# Side-chain swaps in a minibinder against a Flavobacteriales response regulator domain

The binder covered a patch of two helices and neighbouring loops, where hydrophobic side chains lay among acidic and other polar ones. This surface belonged to a response regulatory domain-containing protein from Flavobacteriales, and the 89-residue minibinder met it with helices 1 and 3.

Target sequence: MEILVVDDNKDICQLIENILLSEGYDVESCFNPLQFSSIIKDHKPKLIITDLLMSGYDGRTLTKEIKGNAETESIKIMMMSAHPDAKKLSEKAGVDDFLTKPFEIDDLVSKVEFLLK

Starting binder: SMSPEARRFRDKNLALLDSIQHNLVKEASPALQQEITAFVAEMKAILRTTPGLAIRAVKREILRGMLPGHQDLHMRAAAEAEERRAAQQ

Computed backbone of the complex, before any changes:
Amino acid sequence: MEILVVDDNKDICQLIENILLSEGYDVESCFNPLQFSSIIKDHKPKLIITDLLMSGYDGRTLTKEIKGNAETESIKIMMMSAHPDAKKLSEKAGVDDFLTKPFEIDDLVSKVEFLLK
Amino acid sequence: SMSPEARRFRDKNLALLDSIQHNLVKEASPALQQEITAFVAEMKAILRTTPGLAIRAVKREILRGMLPGHQDLHMRAAAEAEERRAAQQ
Repeated sequence: MEILVVDDNKDICQLIENILLSEGYDVESCFNPLQFSSIIKDHKPKLIITDLLMSGYDGRTLTKEIKGNAETESIKIMMMSAHPDAKKLSEKAGVDDFLTKPFEIDDLVSKVEFLLK
Repeated sequence: SMSPEARRFRDKNLALLDSIQHNLVKEASPALQQEITAFVAEMKAILRTTPGLAIRAVKREILRGMLPGHQDLHMRAAAEAEERRAAQQ
């Protein structure tokens, strides 16, 4: 896959997946934090869209892991959150872009297009 | 007749609307449950009454109705749950 969506909320993941599939992207979702690292290593997506706060897992930890590993540091990461301070927190972790909830379909699609070239 | 692509899009989004209703109604007040049910029914009607040939042309417009509706209802359900939790303290 080209894009990996990482969130424990299946409904928002499926909606994002439906939007990006309708735009012609190759996209899949992962809901299990235990599988994130193996999926990313095996498939090496170009872009990861992750929620900031997931049940039992922090999207900033994922970001630091990806950016701190030479095999994966080139993967683009876009962070999602409704939290007002989340953008500042995400910048410290090294994310490539941020998507504030609630978001519009055009903002999602244009940010993905920009991050993928 | 409807193309396989249009059928897949419709069926996938009908199933997603069922999941959205199921997950949001569990924690919602009766008033919010009515809004969730009305939203889901409206989106299902659009999907069911859109001709198969037109679905390809209007996919993005259909998703533009679903995305803000889901985000709004999800945020409101979360706010109600937060208020209930605070009131129990």

All structures and binding effects here were computed, not measured, and may be mistaken. Each trial altered the incumbent, the best binder so far, and was compared with it. Swaps were carried forward only where stated.

## Trial 1: Leu16→Met

Leu16, on binder helix 1, rested against the target's Asp11, Gln14 and Leu15. Methionine came out behind in the prediction. It lost Asp11, while binder Met66 lost target Leu15, suggesting that branched leucine fitted better than a flexible chain.

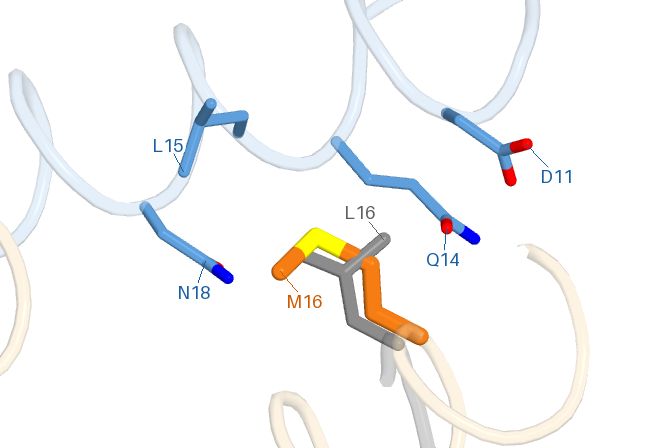
Leu16→Met beside target Asp11, Gln14, Leu15 and Asn18, with the old side chain gray, the new one orange and target residues blue. These views use one predicted model apiece and draw its polar contacts as dashes; the discussion ignores those that don't recur across predictions.

## Trial 2: His70→Phe

On helix 3, His70 touched only target Leu15. Phenylalanine was far superior by the score, and this design became the incumbent. The new ring reached target Asp11 and Ile12 as well, although binder Leu63 lost target Asn18 and binder Met66 lost Leu15. A nonpolar ring probably covered the hydrophobic Ile12 and Leu15 better than polar histidine had.

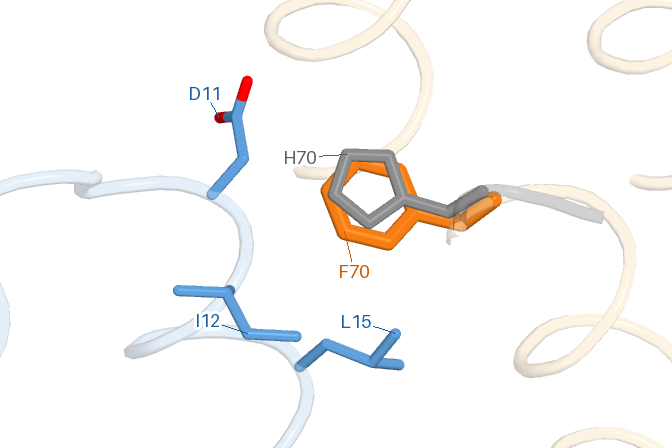
His70→Phe with target Asp11, Ile12 and Leu15.

## Trial 3: Asn13→Gln

Asn13, on helix 1, hydrogen-bonded to target Asn18. The longer amide underperformed in silico. Glutamine kept the bond, and both it and binder Leu63 gained packing against Asn18, so the contacts did not explain the setback.

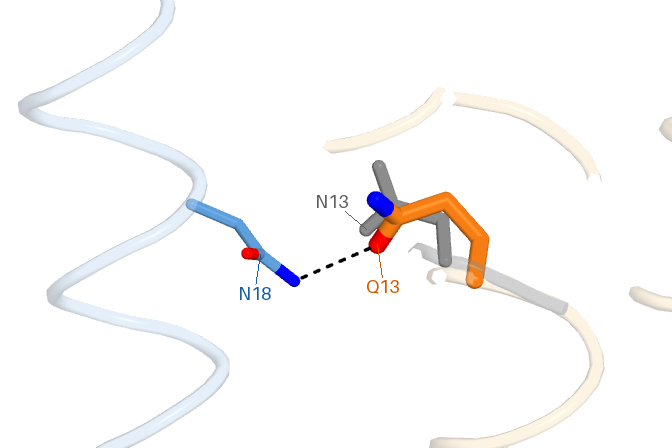
Asn13→Gln with target Asn18.

## Trial 4: Phe9→His and Leu67→Ala

Phe9, on helix 1, grazed target Ser22, while Leu67, on helix 3, nestled among target Leu15, Ile19, Phe103, Glu104 and Ile105. The variant was far less likely to bind, by the model, and could not be placed reliably on the target. Removing leucine's central hydrophobic bulk was a plausible cause, though neither swap was tested alone.

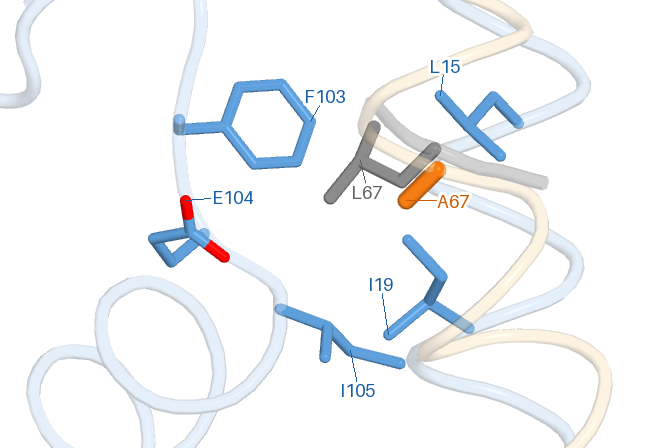
Leu67→Ala with target Leu15, Ile19, Phe103, Glu104 and Ile105.

## Trial 5: Thr37→Ala

Thr37 sat on helix 2 without a lasting target contact. The swap was predicted to be harmless. Alanine made no steady contact either, as expected away from the interface.

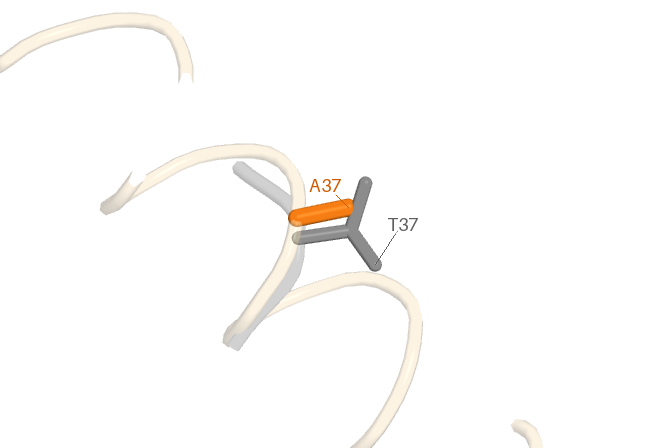
Thr37→Ala, with no target residue near enough to draw.

## Trial 6: Asn23→Glu

The binder's Asn23, on helix 1, hydrogen-bonded to target Asp11. Glutamate came out about level in the prediction. That bond disappeared, but binder His74 moved its own hydrogen bond from target Asn9 to Asp11, perhaps compensating.

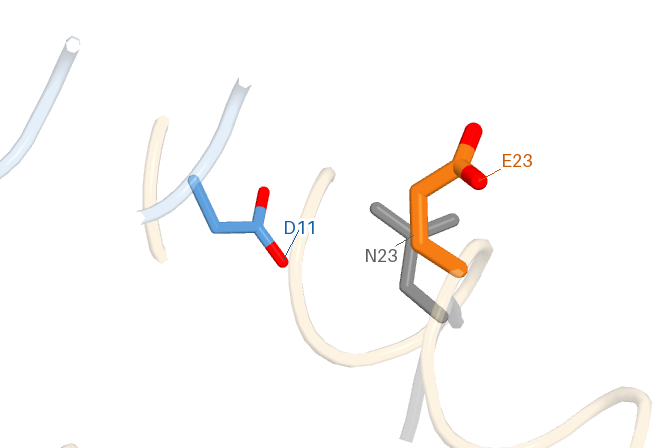
Asn23→Glu with target Asp11.

## Trial 7: Phe70→Trp

Phe70 lay against target Asp11, Ile12 and Leu15. By the score, tryptophan was roughly its equal. It kept those partners and added target Asn9, which lost its bond to binder His74. Binder Leu63 and Met66 also regained contacts, yet phenylalanine apparently already supplied most of the useful packing.

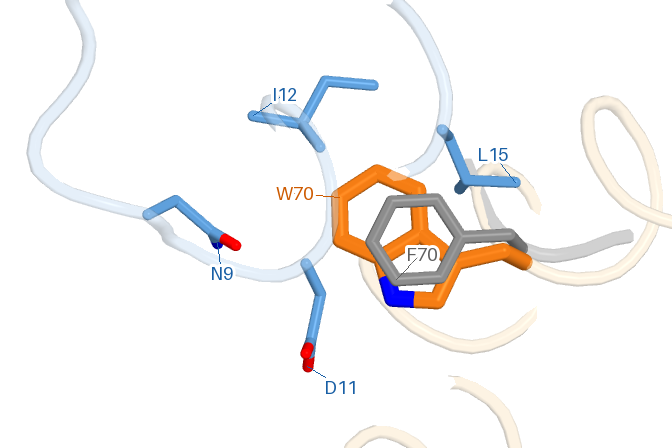
Phe70→Trp with target Asn9, Asp11, Ile12 and Leu15.

## Trial 8: Lys59→Ser and Gln71→Tyr

On helix 3, Lys59 touched target Ser22 and hydrogen-bonded to its backbone. Gln71 lay against target Pro102 and Phe103, bonding to the latter's backbone. The pair fell far behind in the prediction. No dependable bound arrangement emerged, and losing either backbone bond could have contributed.

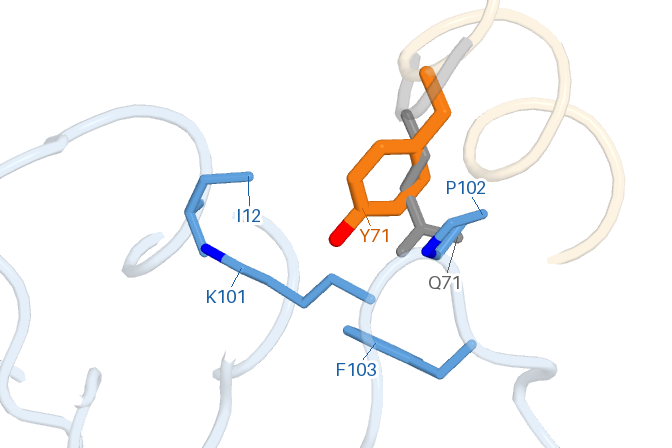
Gln71→Tyr with target Ile12, Lys101, Pro102 and Phe103.

## Trial 9: Asn13→Leu and Gln71→Tyr

Both binder amides made hydrogen bonds, Asn13 to target Asn18 and Gln71 to the backbone of target Phe103. Replacing them was predicted to be very harmful. Leucine only brushed Asn18, and tyrosine still touched target Pro102 and Phe103 but lacked the bond. Appearing in two large setbacks made Gln71→Tyr a suspect, although it was never isolated.

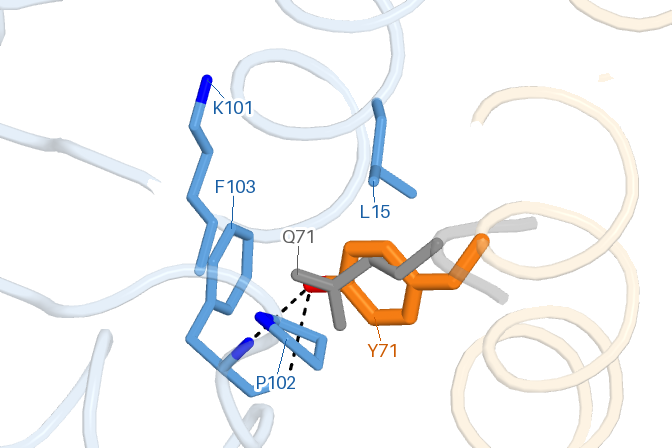
Gln71→Tyr with target Leu15, Lys101, Pro102 and Phe103.

## Trial 10: Leu63→Ile

Leu63, on helix 3, leaned on target Ile19. Its isomer was inferior by the score, despite keeping Ile19 and adding target Asn18. Isoleucine branches nearer the backbone, which may have suited the helix less well.

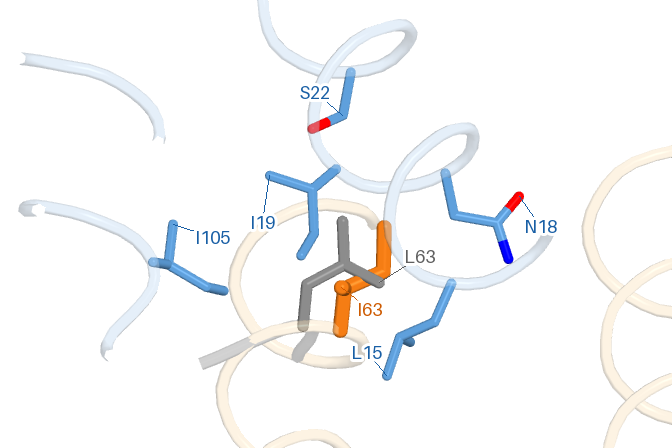
Leu63→Ile with target Leu15, Asn18, Ile19, Ser22 and Ile105.

## Trial 11: Val25→Asn and His74→Thr

Val25, on helix 1, had no regular target partner, while His74, on helix 3, hydrogen-bonded to target Asn9. Together the swaps outperformed the incumbent in silico, and both were kept. Neither new residue held a target contact, but binder Lys12 and Leu63 gained packing against target Asn18, and binder Arg56 against target Glu23. The binder may have settled differently, though neither swap could be credited alone.

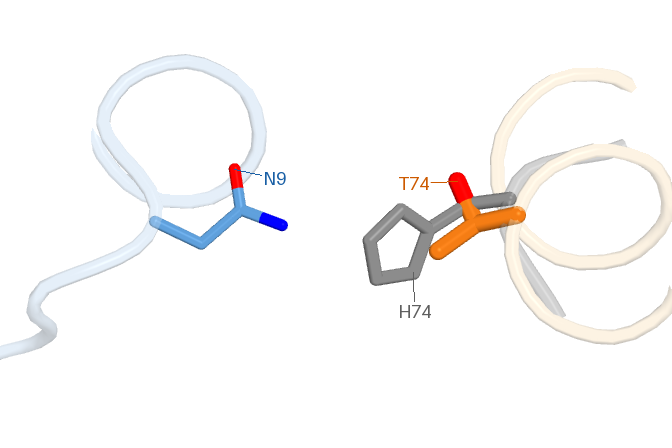
His74→Thr with target Asn9.

## Trial 12: Arg56→Met

Arg56, on helix 3, now touched target Glu23. With methionine, the design was less likely to bind, by the model. That contact vanished, although binder Lys59 gained a bond to the backbone of target Ser22. A positive charge probably suited this acidic edge better.

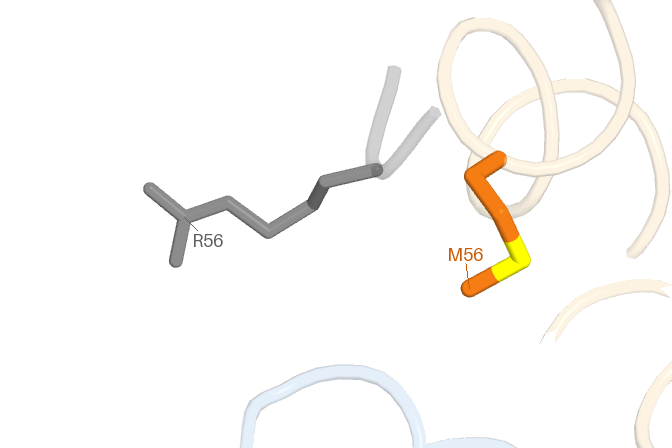
Arg56→Met, with the old binder laid onto the new pose and no target residue near enough to draw.

## Trial 13: Leu16→Phe

Leu16 still met target Asp11, Gln14 and Leu15. Phenylalanine underperformed in silico. The ring kept those partners, but binder Met75 lost target Pro102. Since methionine had also trailed here, leucine's shape seemed to matter beyond its hydrophobicity.

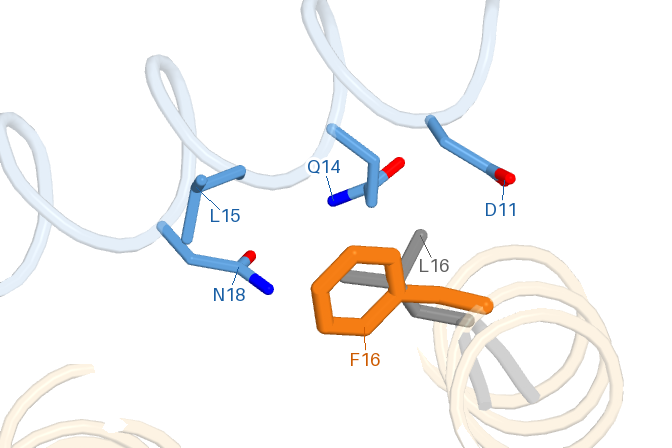
Leu16→Phe with target Asp11, Gln14, Leu15 and Asn18.

## Trial 14: Ile20→Asn

Ile20, on helix 1, pressed against target Asp11. The score rated asparagine far inferior. It scarcely reached Asp11, and binder Arg56 lost target Glu23. Even beside a charged residue, hydrophobic bulk may have been needed for packing or to support the binder's fold.

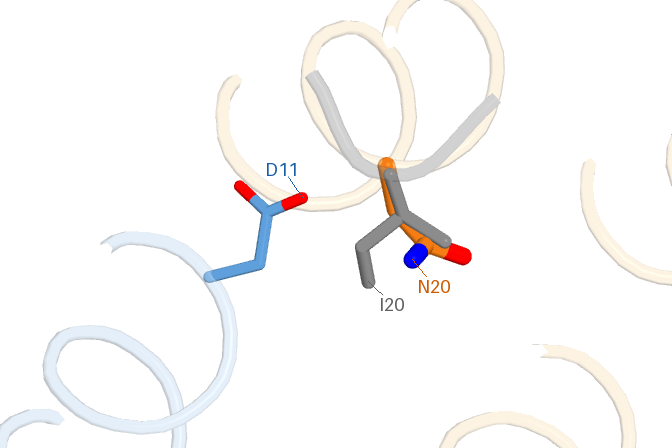
Ile20→Asn with target Asp11.

## Trial 15: Pro68→Asp

Pro68, on helix 3, made no persistent target contact. Aspartate came out ahead in the prediction and joined the incumbent. It sat near the like-charged target Glu104, and the mixed contact changes elsewhere offered no clear explanation. Removing a proline, which cannot donate a backbone hydrogen bond, may have helped the helix enough to outweigh any repulsion.

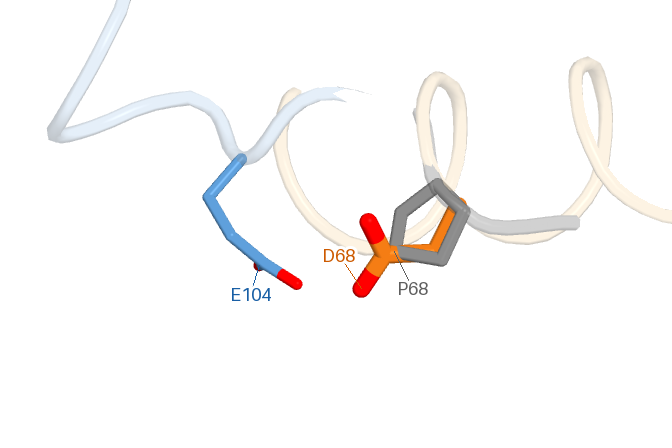
Pro68→Asp with target Glu104.

## Trial 16: Met66→Gln

Met66, on helix 3, touched target Leu15. The glutamine variant was about as likely to bind, by the model. It only skimmed Leu15, which binder Leu67 also lost, suggesting some tolerance for looser packing here.

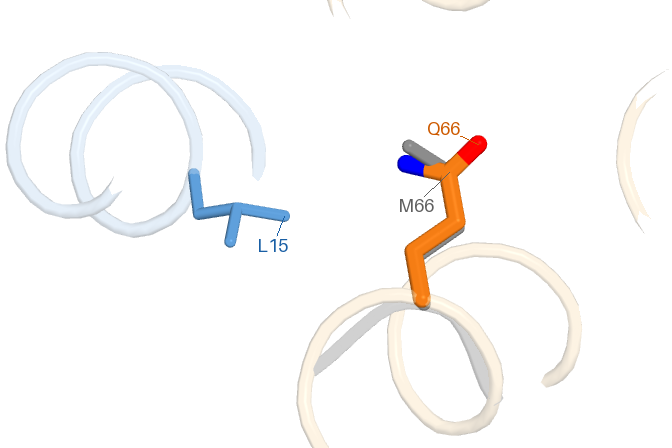
Met66→Gln with target Leu15.

## Trial 17: Arg60→Lys and Met66→Val

Arg60, on helix 3, formed salt bridges with target Glu23 and Asp106 and touched Ile105 and Val109, while binder Met66 met target Leu15. The pair was predicted to be harmless, without offering a gain. Lysine kept only Asp106 and Ile105, and valine kept Leu15. Preserving charge at one site and hydrophobicity at the other apparently sufficed.

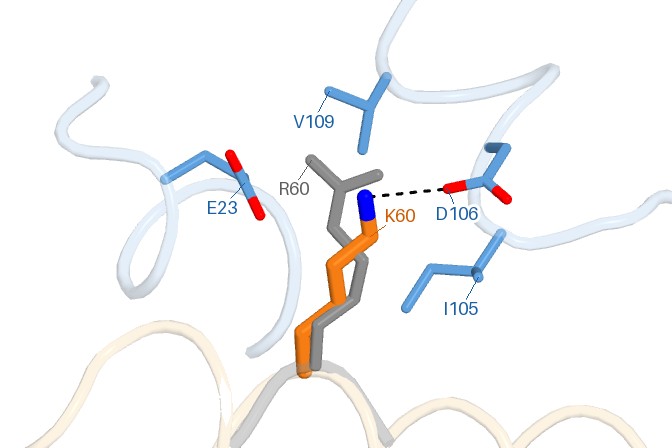
Arg60→Lys with target Glu23, Ile105, Asp106 and Val109.

## The final design and what the predictions favored

The best design carried His70→Phe, Val25→Asn, His74→Thr and Pro68→Asp. It was far superior to the start by the score, and its interface was modelled with confidence.

Final binder: SMSPEARRFRDKNLALLDSIQHNLNKEASPALQQEITAFVAEMKAILRTTPGLAIRAVKREILRGMLDGFQDLTMRAAAEAEERRAAQQ

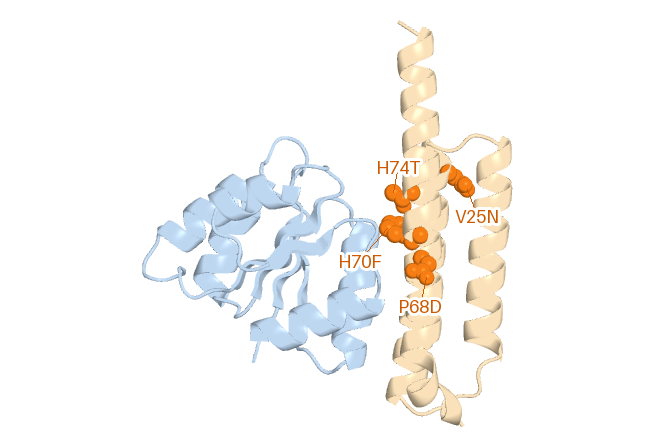
The final complex, with the target pale blue, the binder pale orange and side chains differing from the start as orange spheres.

The predictions favored a hydrophobic centre over the target's Ile12, Leu15, Ile19 and Ile105. On the binder, that meant phenylalanine or tryptophan at 70, leucine at 16, 63 and probably 67, and isoleucine nearby at 20.

Around that centre, they favored binder Asn13 bonding to target Asn18 and, on evidence from paired swaps, binder Gln71 bonding to the backbone of target Phe103. Positive side chains appeared to suit target Glu23 and Asp106: arginine at binder position 56, arginine or lysine at 60, and the untested Arg64. Aspartate was preferred to proline at binder position 68, while 23, 37 and 66 tolerated the swaps tried.

The changes to avoid, by these predictions, were reshaping the binder's interface leucines, putting a small polar residue at 20, lengthening Asn13, removing the charge at 56 and, probably, giving up hydrogen bonds to the target's backbone.